Mutating a minibinder against 2-dehydropantoate 2-reductase

The target is bacterial 2-dehydropantoate 2-reductase: MQPIQHVTIFGAGAMGAVYASLFFEMNPACVSFMAKGERAERLRTQGIIVNEKHYAIPVVTPEDLSPPSDLIIVALKHHRLQEALPDLKYRVGDDTIFLSVMNGLDSEAMIGAMYGSEKVLYAIAVGIDALREDSKVVYTNQGKIFFGEAENPTLTERVKRVQDFFERAGIIYETPQDMIRLLWWKFMINVGVNQSSAVLRAPFGVFQKSEDARALMETAMREVVELAQAANVNLVEEDIRNWYNFLFTLSPNGKTSMLQDLEAGRKTEVEIFGGKVVELSKTYSIPTPVNQTLLRIIKVLESSYR

The starting binder is: MMTDEEFEKFKKEVKEGVKKRREEGGDDSSFSSKSFKSSKDLNIAIEDLFFYYMAHPKDFKDLKL

Predicted structure:
Amino acid sequence: MQPIQHVTIFGAGAMGAVYASLFFEMNPACVSFMAKGERAERLRTQGIIVNEKHYAIPVVTPEDLSPPSDLIIVALKHHRLQEALPDLKYRVGDDTIFLSVMNGLDSEAMIGAMYGSEKVLYAIAVGIDALREDSKVVYTNQGKIFFGEAENPTLTERVKRVQDFFERAGIIYETPQDMIRLLWWKFMINVGVNQSSAVLRAPFGVFQKSEDARALMETAMREVVELAQAANVNLVEEDIRNWYNFLFTLSPNGKTSMLQDLEAGRKTEVEIFGGKVVELSKTYSIPTPVNQTLLRIIKVLESSYR
Amino acid sequence: MMTDEEFEKFKKEVKEGVKKRREEGGDDSSFSSKSFKSSKDLNIAIEDLFFYYMAHPKDFKDLKL
């Protein structure tokens, strides 16, 4: 097993900047951003600032023929992934591992379709509180990356390679036995509470106190549970109850990221939540009318603020 | 990885933080506890705990916070 010596960060948003800064702190030579055009020029000339510290992290462009990376962390917004993914062509070698910290269910399959599914590990990032404004990123919690093969009764060599690298860099992680279950449970939560909170303009406290808010959220989540079962994913009705236990412990004033995007006039991630549910509905011939309705409402709301 | 003892301590810390925040009416701006310096840190710990249980479902049935 060859140790990981270099990581490419694909996406210099809030999350990508945090991870890049952590790798840079371990070893400035082990990390690069992938970028092009004006973004590459800004990163090269200005660097990034993370928690008031300046980082001049190297930048590779799609045309660079330098050696491939051992690890590529994908931290783009979904709407950029399809058109940007070919830019990684010269970063990918025989032993390259991909790890996507993007929300939703699609990024691993999209990466695998282009570069080979055997190069892709599954991942989710939870608990990271990074905010980016211009070239400055502020965070207090890096969160945790859950990652691995789809199933991990034992650890594969490539999972161990990534674990060893994360340990050296101080990246907090866990490898669960059933990674797909976590991916879909996070997806179910996002589909249910993020979309409902956006349409209702509601913090978590509204869901804690209102049966009607919970009913909307829950019916959206049940459509995901039914799709998960058709996809042979271990997600069941009880997992919505597990979400309720979680919901009732959260701060009542907390807001979902989708509500925050909508309030700021930004494009939401509705396409990878409600949009994905509607896509899966067609694939499995299972009706998802609640998510179809939420998708339409949110798309109208996005148009109204842009 | 947490030992069983470390994990039980972590669970108790989260339970105590949630209880304290509920008793204080859920006001984020002034919240702190012995184990968590802010309401945000407690929320991150809560998220970590629940994702742990989702990864280890045999243990989840009796969790109450």

All structures and binding outcomes here are computer predictions rather than measurements.

Q: Binder D28 hydrogen-bonds to target S251, while binder M54 rests against target W185 and D239 and bonds through its backbone to R181. Is the D28E, M54S variant predicted to bind more strongly?

A: No, it appears to bind far more weakly, so the starting sequence remains the working design. The variant cannot be placed reliably on the target. Serine may be too small and polar to cover target W185, but either mutation could be responsible.

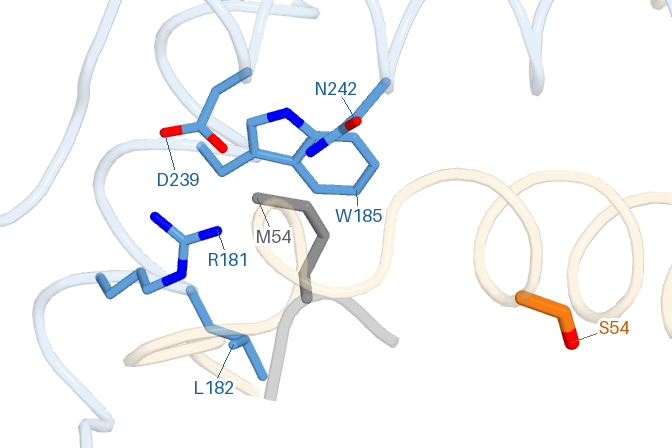
M54S overlaid on the earlier pose, with the old side chain gray, the new one orange, and target residues including W185 and D239 blue. Here and below, any dashes link polar atoms that lie close in one sampled model; the description keeps to bonds found in a majority of the models.

Q: Binder K40 forms a salt bridge with target D129, and binder F51 nestles among target I124, V126, F146, L182, W185 and K186. Would K40E with F51Q hurt the binder's grip?

A: Yes, predicted binding weakens greatly, and both are dropped. No dependable bound arrangement emerges. Glutamate would face a like charge and glutamine would put a polar group in a greasy pocket, so both are plausible culprits.

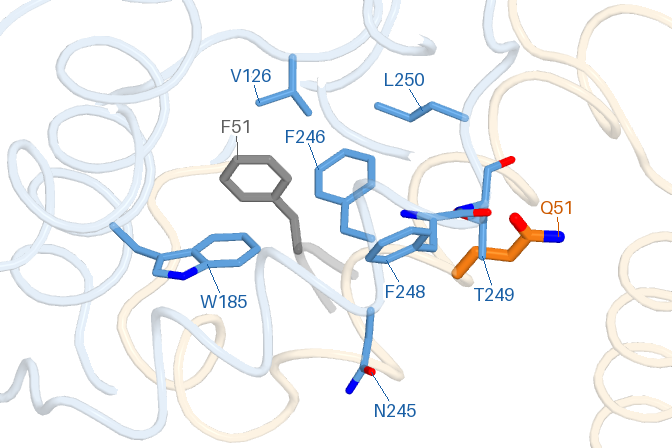
F51Q overlaid on the earlier pose, with target residues including V126, W185 and F246.

Q: R21, in the binder's first helix, touches target S251 and hydrogen-bonds to the backbone of T249. Is R21L likely to harm binding?

A: No, it is predicted to help, and it joins the working design. Leucine gives up the hydrogen bond but still meets target S251, while binder D28 gains a bond to the backbone of target N253. A shorter, less flexible side chain may let this target loop settle more easily against the binder.

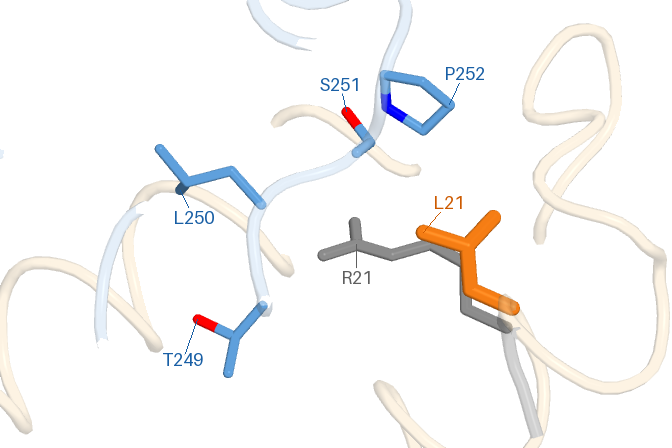
R21L beside target T249, L250, S251 and P252.

Q: On the binder's second helix, D48 forms a salt bridge with target K144, and M54 leans on target W185. Does D48I with M54F weaken or strengthen the association?

A: It strengthens the modelled association, and both mutations carry forward. Isoleucine trades the salt bridge for contact with target G127, G143 and K144, while phenylalanine spreads across target R181, L182, W185 and D239. Broader packing may help in this design, though neither mutation can be credited alone.

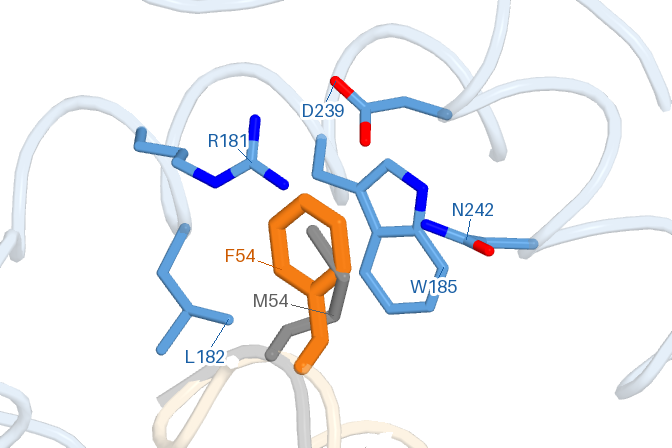
M54F with target R181, L182, W185 and D239.

Q: P57 lies in a binder loop and makes no lasting contact with the target. What is the call on P57G: keep, cut or indifferent?

A: Keep, since predicted binding improves. Glycine also stays clear of the target, but binder F60 now reaches target W185. Replacing rigid proline may free the loop to bring that ring into place.

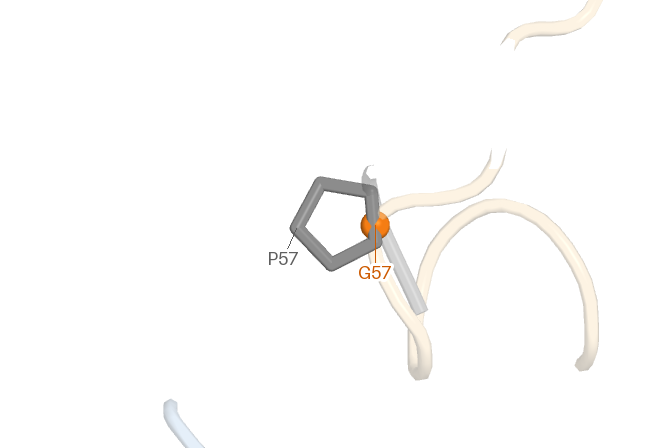
P57G, with no target residue near enough to draw.

Q: Binder F10, in the first helix, and S30, in a loop, have no persistent target contacts, while S39 in the second helix grazes target S251. Is the F10L, S30K, S39A variant predicted to bind more strongly?

A: Yes, it appears to, and all three enter the working design. Their own contacts are unchanged and do not explain the gain. The effect may be indirect, as binder R22 and G26 pick up hydrogen bonds to target F248 and N253, respectively, although binder D28 loses its bonds to the latter.

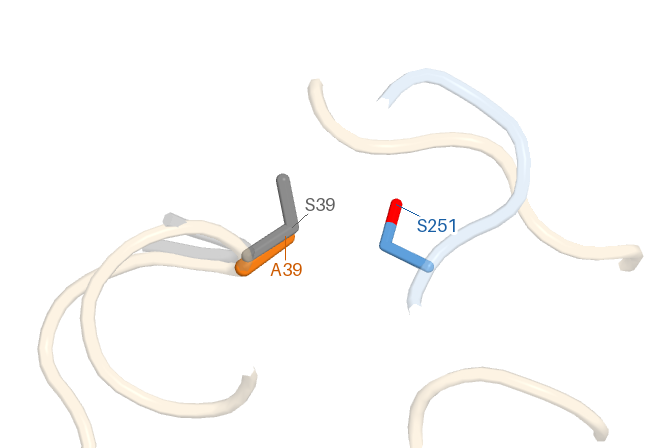
S39A next to target S251.

Q: Y52, on the binder's second helix, lies against target E174. Would Y52F hurt the binder's grip?

A: No, binding is expected to hold steady, and the working design keeps tyrosine. Phenylalanine makes the same contact, suggesting that the hydroxyl adds little.

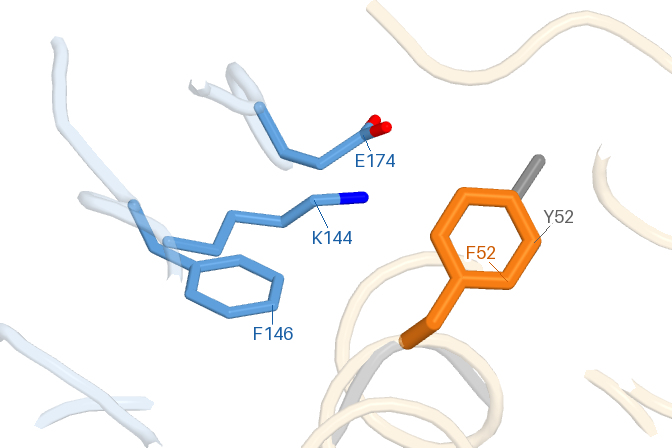
Y52F with target K144, F146 and E174.

Q: In the same helix, I44 touches target G127, D129 and N141, and E47 touches target V126 and F246. Is I44Q with E47L likely to be harmful?

A: Yes, predicted binding falls, and the pair is discarded. Leucine retains glutamate's contacts, but glutamine loses target N141, and the salt bridge from binder K40 to target D129 disappears. A polar residue at binder position 44 may fit this loop less well, though the lost charge at 47 could also matter.

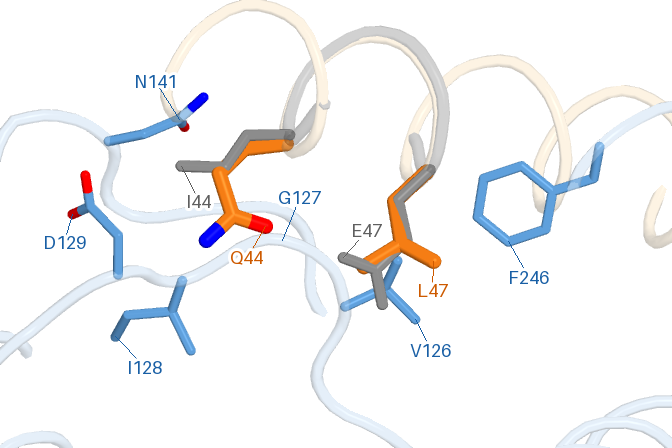
I44Q and E47L with target V126, G127, D129, N141 and F246.

Q: Binder Y52 still rests its ring on target E174. Does Y52L weaken or strengthen the association?

A: Neither, according to the prediction, so tyrosine stays. Leucine reaches target K144 and F146 as well as E174. The position apparently needs no aromatic ring, and extra contacts do not guarantee a gain.

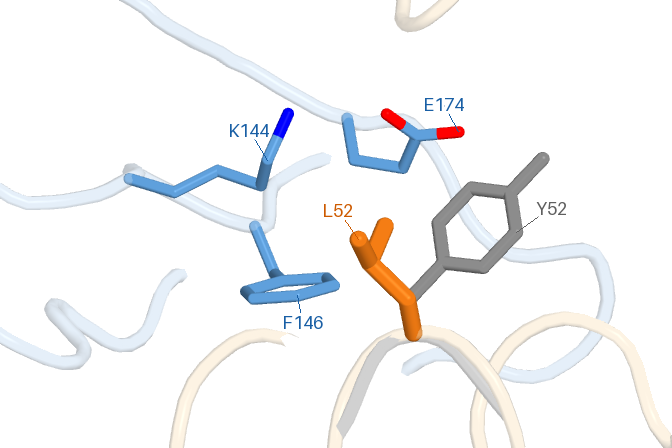
Y52L with target K144, F146 and E174.

Q: Binder F51 occupies the pocket lined by target I124, V126, F146, L182, W185, K186 and F246. Is F51Y a keep, a cut or indifferent?

A: Indifferent: computed binding is flat, and phenylalanine remains. Tyrosine meets the same residues, suggesting that the pocket accommodates a hydroxyl while the ring does the work.

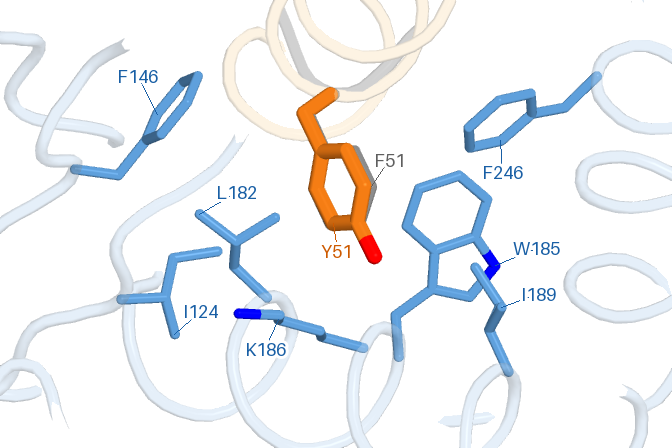
F51Y among target residues including I124, F146, W185 and F246.

Q: Binder N43 touches target L250 and S251 and hydrogen-bonds to the latter's backbone, while binder I48 sits against target G143 and K144. Is the N43D, I48N variant predicted to bind more strongly?

A: No, it appears comparable and is not adopted. Aspartate adds a hydrogen bond to target S251, and asparagine bonds to target K144. These gains may be offset by losses elsewhere, including binder K40's salt bridge.

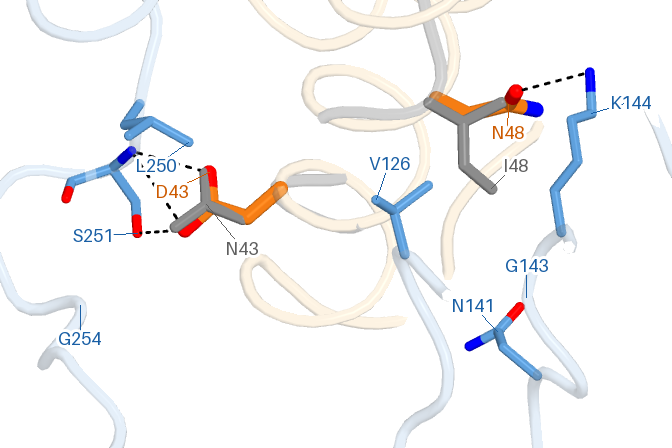
N43D and I48N with target G143, K144, L250 and S251.

Q: Binder F54 covers target R181, L182, W185 and D239. Would F54L loosen the binder's grip?

A: No, modelled binding holds, and the working design is unchanged. Leucine retains only target W185, which binder F50 now also touches. Covering that tryptophan with a sizeable hydrophobic side chain may be enough.

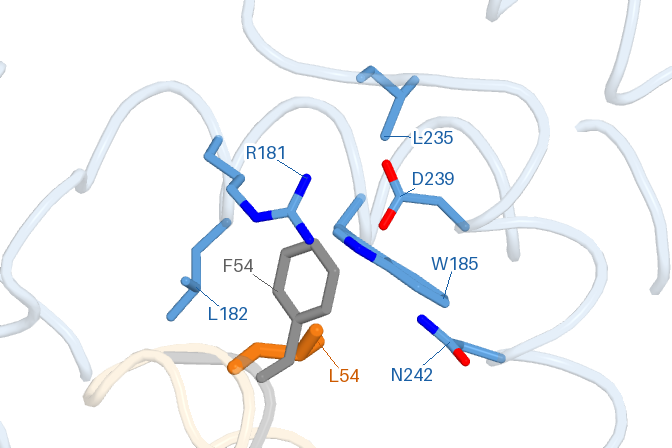
F54L with target R181, L182, W185 and D239.

Q: A55, near the end of the binder's second helix, contacts target F146 and L182. Is A55G likely to harm binding?

A: No, it is predicted to be neutral, and alanine stays. Glycine loses those contacts but forms a backbone-to-backbone hydrogen bond with target Q177, which may compensate.

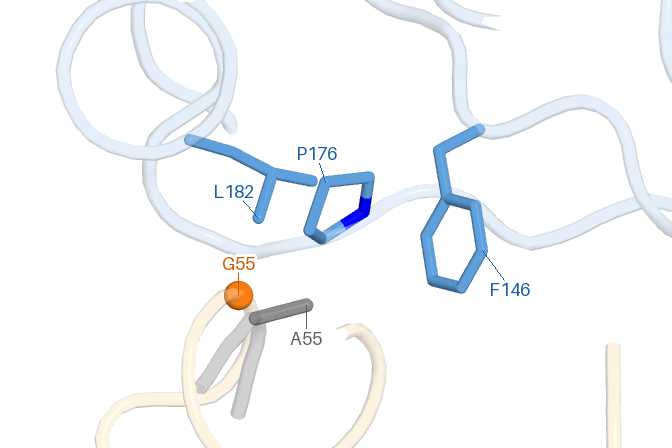
A55G with target F146, P176 and L182.

Q: Binder M2 bonds through its backbone to target E174, binder L21 touches target S251, and binder loop residue F60 meets target W185, N242 and N245. Does combining M2E, L21I and F60Y weaken or strengthen the association?

A: It weakens the predicted association, so none is retained. Glutamate gains a salt bridge to target K144, but isoleucine only brushes target S251 and P252, and tyrosine keeps just target N245. Binder M1 also loses contacts. Lost packing probably outweighs the new charge pair, though the blame cannot be pinned on one mutation.

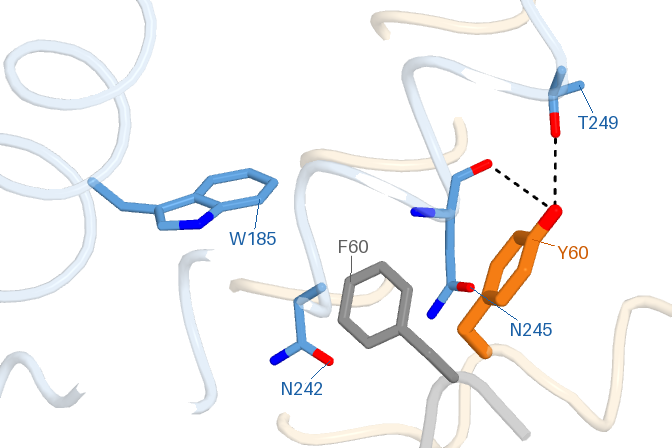
F60Y with target W185, N242, N245 and T249.

Q: Binder N43 sits at target L250 and S251, binder I48 at target G143 and K144, and binder F54 on the patch around target W185. What is the call on N43D, I48D and F54M together: keep, cut or indifferent?

A: Indifferent, with predicted binding level and the working design unchanged. Binder D43 adds a hydrogen bond to target S251, binder D48 restores the salt bridge to target K144, and methionine covers target R181, L182 and W185. Two of these mutations reverse an earlier gain, so that benefit may depend on context, or N43D may make up for its loss.

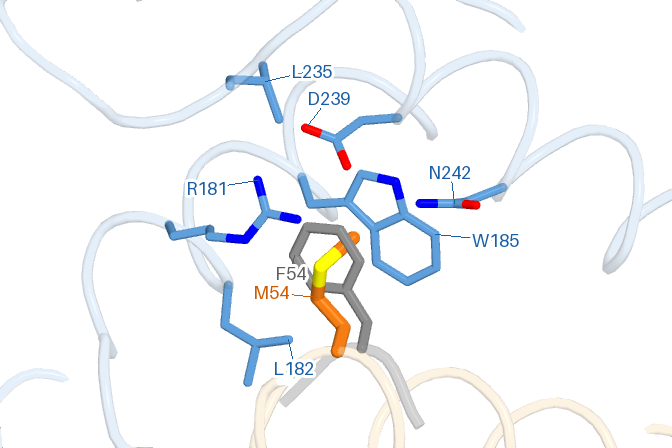
F54M with target R181, L182, W185 and D239.

The best design overall carries F10L, R21L, S30K, S39A, D48I, M54F and P57G, and is predicted to bind far better than the start, with a confidently modelled interface: MMTDEEFEKLKKEVKEGVKKLREEGGDDSKFSSKSFKSAKDLNIAIEILFFYYFAHGKDFKDLKL

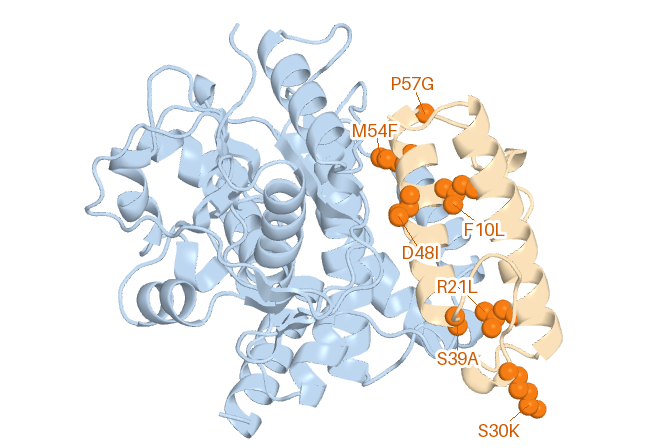
The final complex, with the target pale blue, the binder pale orange and the mutated side chains as orange spheres.

The predictions favor a binder whose second helix presents a largely hydrophobic face. Position 51 suits an aromatic ring, phenylalanine or tyrosine, in the pocket around target F146 and W185. Position 54 suits phenylalanine, leucine or methionine over that same tryptophan. Binder I46 and F50 cover target F246 and T249, while binder I44 and the positively charged K40 meet the loop around target D129.

Around this core, the predictions favor leucine at binder position 21, a hydrogen-bonding asparagine or aspartate at 43, and glycine at 57, with F60 reaching target W185. Binder positions 48, 52 and 55 are more forgiving. They argue against small or polar replacements for the core hydrophobic residues, such as glutamine at 44 or 51 and serine at 54, against a negative charge at 40, and against disturbing the packing at 21 and 60, though each of these warnings comes from mutations tested in combination.